Student: The target is the endoribonuclease YbeY from Rhizobiales bacterium UBA3134: MKPRPRRRPAGLQVEIMIDASGWGGLDDIEGLVEGAARAALHACGRPDTGEISVLLTDDQRLRALNLRYRNKDASTNVLSFAAATLPAAQTASQGVCGDIALAFGTIASEAAGEDKAIADHLRHLVIHGTLHLAGYDHENAADADAMEAIEITALASLGIANPYLVSHSESEA

The starting minibinder is: MARRPLDLDELAAESREAYREVGESEEFLRRFAEEVEEVREYLRRIPSEEERQEIIAEFFFGQGMRLLRLQQERARRAR

Folding the sequences together gives this model.
Amino acid sequence: MKPRPRRRPAGLQVEIMIDASGWGGLDDIEGLVEGAARAALHACGRPDTGEISVLLTDDQRLRALNLRYRNKDASTNVLSFAAATLPAAQTASQGVCGDIALAFGTIASEAAGEDKAIADHLRHLVIHGTLHLAGYDHENAADADAMEAIEITALASLGIANPYLVSHSESEA
Amino acid sequence: MARRPLDLDELAAESREAYREVGESEEFLRRFAEEVEEVREYLRRIPSEEERQEIIAEFFFGQGMRLLRLQQERARRAR
């Protein structure tokens, strides 16, 4: 095994960890996740560079992480932790740095409820999380509109229909 | 409903012990201790407690991700 002290690829590095069995039903899960992260960066005009870690986990673990690190004892489908302001990130090349964790059961339930493939919903949430790492948010209407437009562009590049056109039929209807 | 604030020293001790359990070298542990001190010094410049808590959360969530990767690599090599 040769050491690799400072040999960096000229692109985005996405490290994927899976610690829940439910994800085993998705073909090429690493390709789905990496492709979604790259699509997000491309759609927002960022260089395809950076270091992203993605944890594909279960609902119980993600709820525990949400409580521990966000002080919220609630279910959630995705958590994102941007690393851009940390001292270690100051020495990294330009690009997005951070971590994303996703809960299988919540994602599967949401996909079923919206009549979409789990793989498509997963990719949307990876895009969403990656944009948070890139500094986008939806705290106000203008920021939400900008973030949604980028998500739609990224999803289209993956062949995934605009999720925001299909409103829930009972929503204010 | 808020929990107690995240404590840099408590989380660092947890991460250090976890790194020992996966068999990381003393040099790795010393490098980790240096990273913790860099974060501590950075936090001294951050006046908002909310922002300091966010920085601590980001750092240690990242340590958890690094640890998980090391555990999976070790399991793969152990066969």

Where does it sit?

Tutor: Mainly, its third helix lies across the target's strand residues Met17, Leu55 and Phe81 and helical residues Leu65 and Tyr69. All structures and binding effects here are computed, not measured. Swaps are in the binder, and each variant is compared with the reference, the best design so far.

Student: Binder Phe61 packs against the target's Leu65, Tyr69, Phe81 and Asp99. Does phenylalanine 61 to leucine disrupt association?

Tutor: Yes, severely, the prediction says. No reliable pose emerges. This largely aromatic pocket probably needs the broad ring.

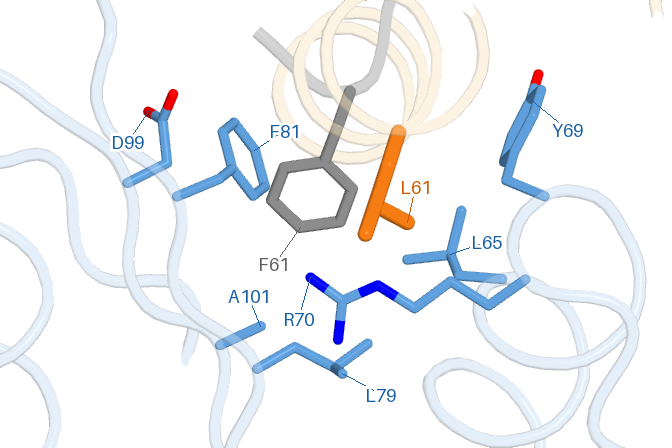
Phenylalanine 61 to leucine near target Tyr69 and Phe81, with old side chain gray, new orange and target blue. Here and below, any dashes link polar atoms that lie close in one sampled model; only those that persist from model to model count as bonds in the text.

Student: Ala2, Arg3 and Ala57 meet target Asn71 (faintly), Leu67 and Tyr69, respectively. True or false: alanine 2 to valine, arginine 3 to glutamate and alanine 57 to lysine favor binding.

Tutor: False; predicted binding falls sharply, with no convincing pose. Lysine may crowd the target's Tyr69, but no swap is isolated.

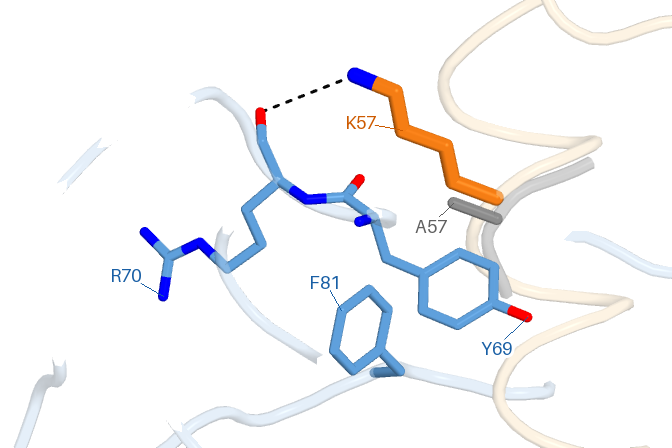
Alanine 57 to lysine beside target Tyr69, Arg70 and Phe81.

Student: Loop residue Leu6 grazes target Arg68 and Tyr69. What is the impact of leucine 6 to methionine?

Tutor: Negligible, the model suggests. Methionine rests on Tyr69, apparently too peripheral a contact to matter.

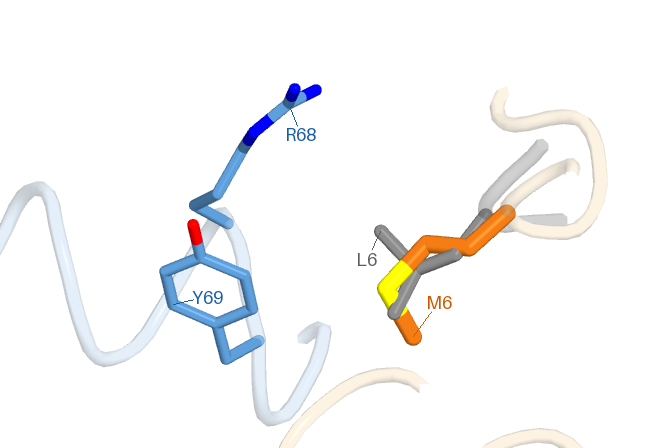
Leucine 6 to methionine beside target Arg68 and Tyr69.

Student: Glu58, on the third helix, leans on target Phe81. Does glutamate 58 to glutamine make a better or worse binder?

Tutor: Better, by prediction, and it becomes the reference. Glutamine keeps that contact and hydrogen-bonds to the target's Ala82 backbone, plausibly because an amide can donate where a carboxylate cannot. Binder Glu54 also gains a salt bridge with target Arg70.

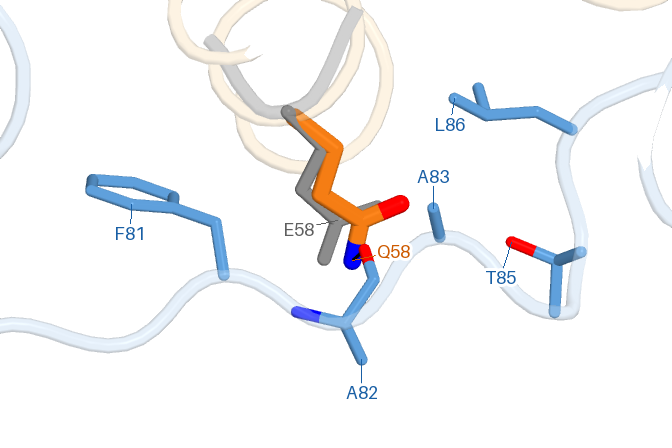
Glutamate 58 to glutamine beside target Phe81 and Ala82.

Student: Second-helix Glu38 and Tyr42 contact target Pro87, while Phe60 brushes target Tyr69. True or false: glutamate 38 to arginine, tyrosine 42 to aspartate and phenylalanine 60 to proline change binding very little.

Tutor: False; modelled binding deteriorates greatly, leaving no trustworthy pose. Proline could kink the third helix, though the others may contribute.

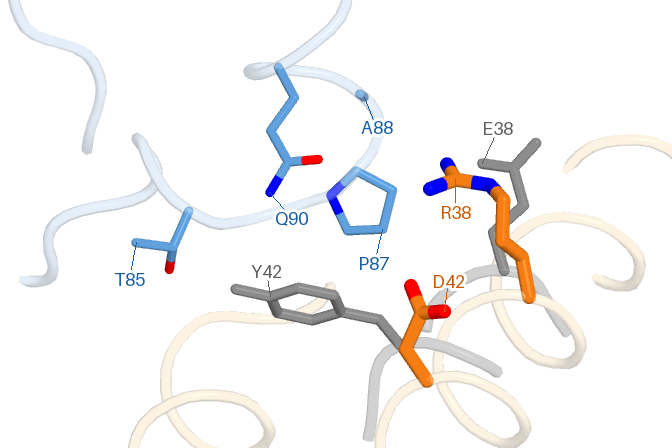
Tyrosine 42 to aspartate and glutamate 38 to arginine, overlaid on the earlier pose near target Pro87.

Student: Ile55 skims target Leu86; Ser15 and Glu27 lack steady contacts. Do serine 15 to asparagine, glutamate 27 to alanine and isoleucine 55 to phenylalanine disrupt association?

Tutor: No, predicted association improves, and all three enter the reference. Phe55 covers the target loop at Ala84, Thr85 and Leu86. That added packing is a plausible cause, though unproven; the other two remain off the interface.

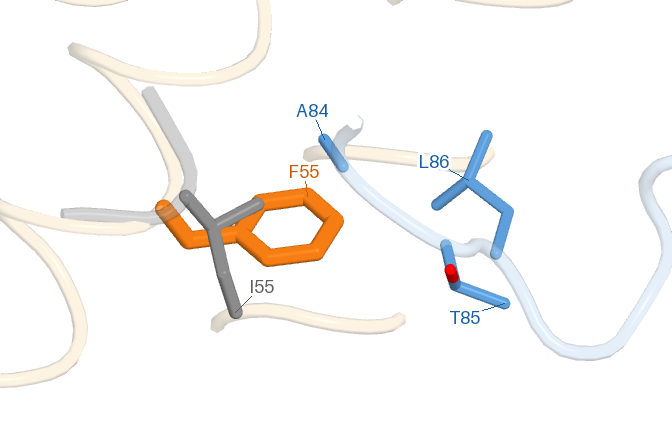
Isoleucine 55 to phenylalanine against target Ala84, Thr85 and Leu86.

Student: Besides Phe55 on that loop, Gln58 now touches target Ala82 and Ala84, and Glu14 pairs with target Arg68. True or false: glutamate 14 to tyrosine, phenylalanine 55 to valine and glutamine 58 to isoleucine favor binding.

Tutor: False; the computed loss is large. Tyrosine forfeits the salt bridge and valine hardly reaches Leu86. Isoleucine packs widely, but its side chain cannot hydrogen-bond. Each could contribute.

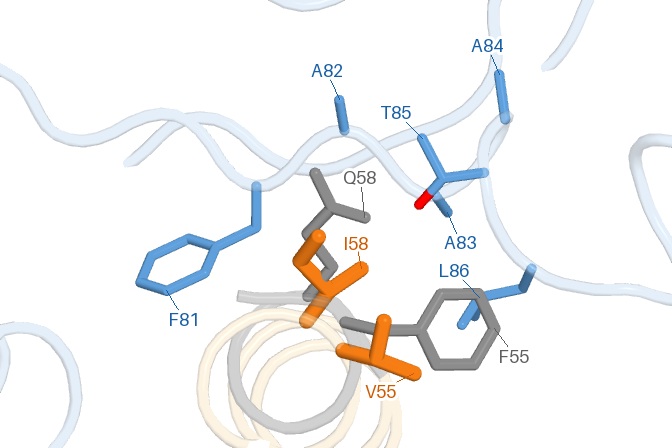
Glutamine 58 to isoleucine and phenylalanine 55 to valine along target Phe81 through Leu86.

Student: Ala57 sits against target Tyr69 and Phe81, Phe55 covers the loop, and Phe28 has no steady partner. How do phenylalanine 28 to leucine, phenylalanine 55 to leucine and alanine 57 to aspartate affect binding?

Tutor: Very negatively, the prediction indicates. Leucine 55 retains only target Leu86, and aspartate only Tyr69. A charge beside aromatic rings may be costly, but these swaps come together.

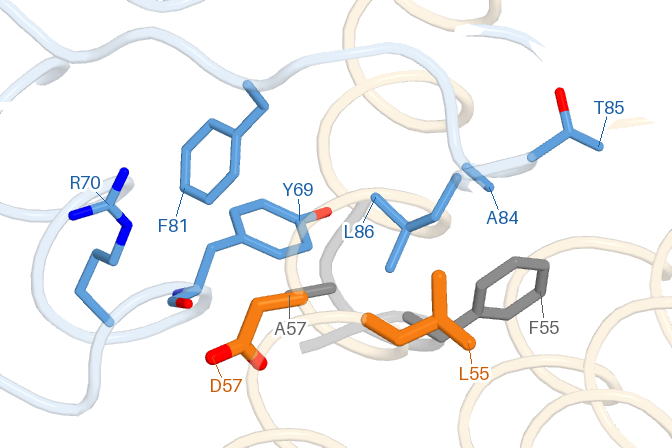
Phenylalanine 55 to leucine and alanine 57 to aspartate near target Tyr69, Phe81 and Leu86.

Student: Third-helix Leu68 rests on target Met17 and Leu55, binder Phe55 on the loop, and Glu24 has no stable contact. Better or worse with glutamate 24 to glutamine, phenylalanine 55 to leucine and leucine 68 to valine?

Tutor: Neither; predicted binding stays comparable. Valine keeps both partners, and the new leucine touches target Ala84. Leucine at 55 therefore seems tolerable, pointing suspicion for the previous variant toward its other swaps.

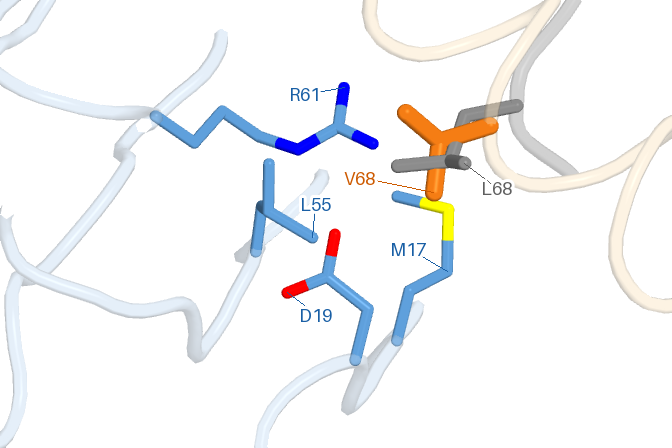
Leucine 68 to valine beside target Met17 and Leu55.

Student: Leu6 now contacts target Tyr69, Leu11 grazes target Arg68, and Glu73 lacks a regular partner. True or false: leucine 6 to arginine, leucine 11 to asparagine and glutamate 73 to glutamine change little.

Tutor: False; modelled binding weakens. Asparagine hydrogen-bonds to the target's Arg68, but the new arginine also lands against it. Repulsion may outweigh the gain.

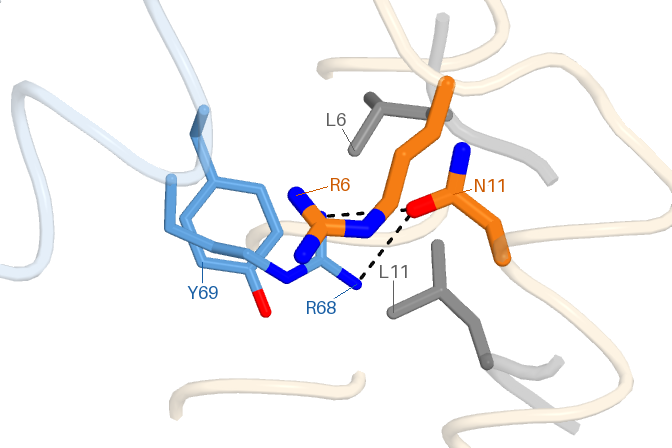
Leucine 6 to arginine and leucine 11 to asparagine near target Arg68 and Tyr69.

Student: Glu54 pairs with target Arg70, Phe60 brushes target Tyr69, and Glu35 holds no contact. Do glutamate 35 to aspartate, glutamate 54 to lysine and phenylalanine 60 to tyrosine disrupt association?

Tutor: Yes, association is predicted to suffer. Lysine loses the salt bridge, a plausible cause, since the other two positions' contacts stay much the same.

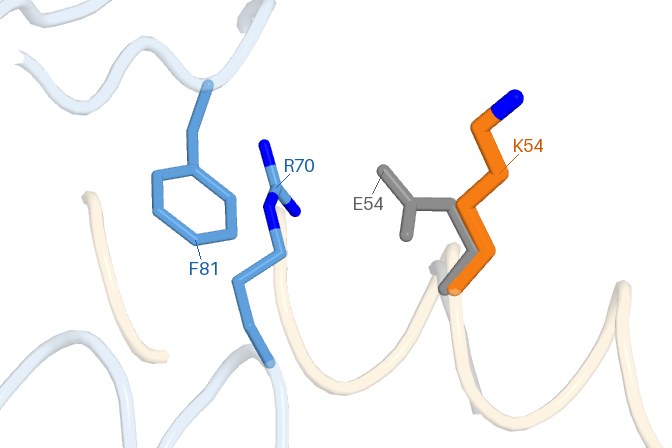
Glutamate 54 to lysine near target Arg70 and Phe81.

Student: Take that same Glu54, with Phe61 in its pocket and Leu68 on target Met17 and Leu55. True or false: glutamate 54 to alanine, phenylalanine 61 to proline and leucine 68 to alanine favor binding.

Tutor: False; predicted binding is far poorer, without a dependable pose. Together they strip away a charge and hydrophobic bulk, and proline probably distorts the helix.

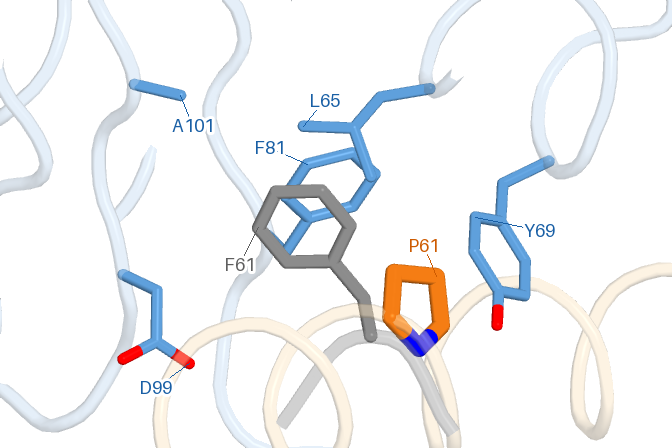
Phenylalanine 61 to proline among target Leu65, Tyr69 and Phe81.

Student: What is the impact of alanine 57 to glycine alone, removing the methyl against target Tyr69 and Phe81?

Tutor: Strongly negative, as computed. Glycine scarcely touches either ring, and the binder's Glu54 salt bridge disappears. Alanine probably both fills a tight space and steadies the helix.

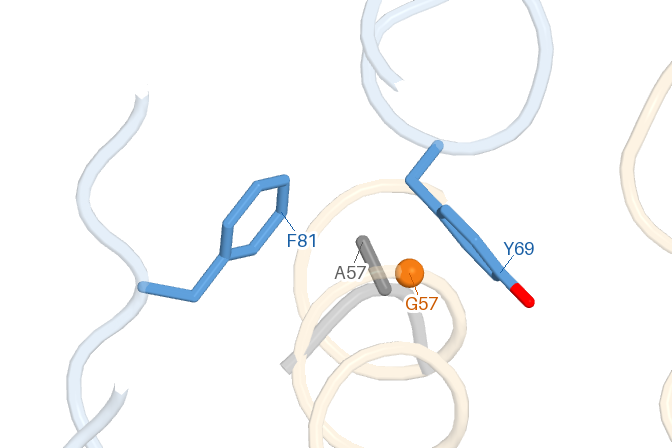
Alanine 57 to glycine beside target Tyr69 and Phe81.

Student: Gly62 just reaches target Asp99, Phe61 fills its pocket, and Arg31 has no lasting contact. Better or worse with arginine 31 to lysine, phenylalanine 61 to leucine and glycine 62 to serine?

Tutor: Much worse, by prediction. Serine hydrogen-bonds to Asp99, but the pose shifts: leucine trades Asp99 for target Arg70, and binder Ala57 leaves both rings. That fits the earlier result for leucine alone.

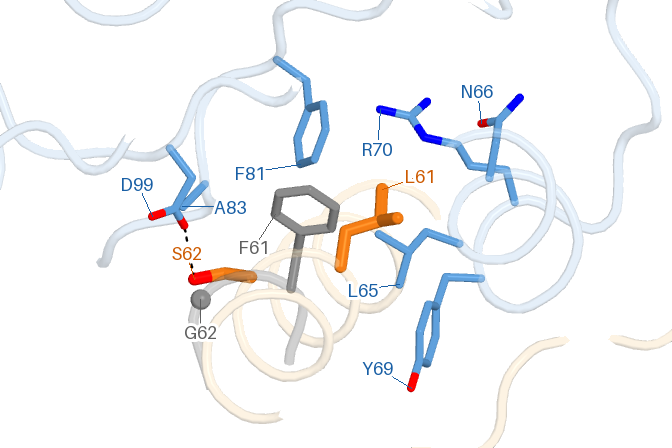
Phenylalanine 61 to leucine and glycine 62 to serine near target Tyr69, Phe81 and Asp99.

Student: Glu38 now grazes target Leu86, Tyr42 lies on target Leu86 and Pro87, and Gly64 has no steady contact. True or false: glutamate 38 to leucine, tyrosine 42 to glutamate and glycine 64 to phenylalanine change little.

Tutor: False; predicted binding improves, making this the reference. Leu38 packs against target Leu86 and Ala89, and Phe64 against target Leu55, Arg61 and Leu65. Glu42 only skims the loop. Added hydrophobic packing probably helps, though the credit cannot be divided.

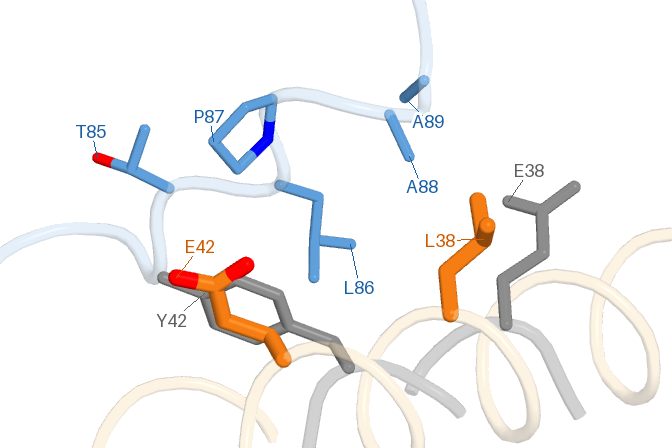
Tyrosine 42 to glutamate and glutamate 38 to leucine beside target Leu86, Pro87 and Ala89.

Student: Which design comes out best?

Tutor: That one, with a confident modelled interface and far better predicted binding than the start: MARRPLDLDELAAENREAYREVGESEAFLRRFAEEVELVREELRRIPSEEERQEFIAQFFFGQFMRLLRLQQERARRAR

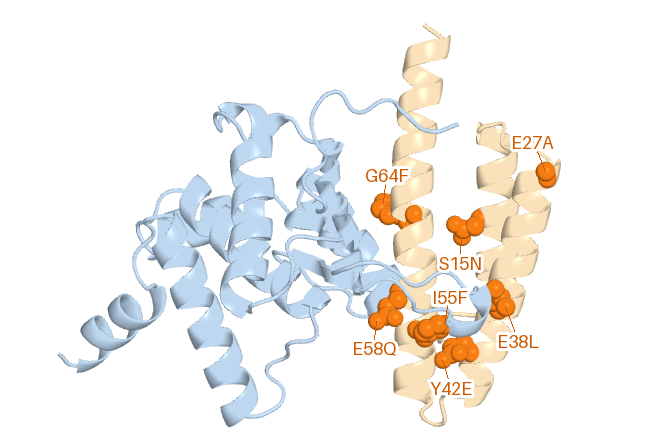
The final complex, target pale blue and binder pale orange, with changed side chains as orange spheres.

Student: So what does this target want?

Tutor: The predictions favor aromatic Phe61 and small Ala57 against the target's Tyr69 and Phe81, with a hydrogen-bond donor, Gln58, near its Ala82. They favor hydrophobic side chains at binder 38 and 55 for the target's Leu86 loop, and at 64, 65 and 68 over its strands, though Met65 is never varied. Binder Glu14, Glu54 and Arg69 supply complementary charges to target Arg68, Arg70 and Glu15. The predictions argue against shrinking binder Phe61 and against glycine at 57. Less directly, they disfavor charge at 57, proline in the third helix and positive residues facing the target's arginines.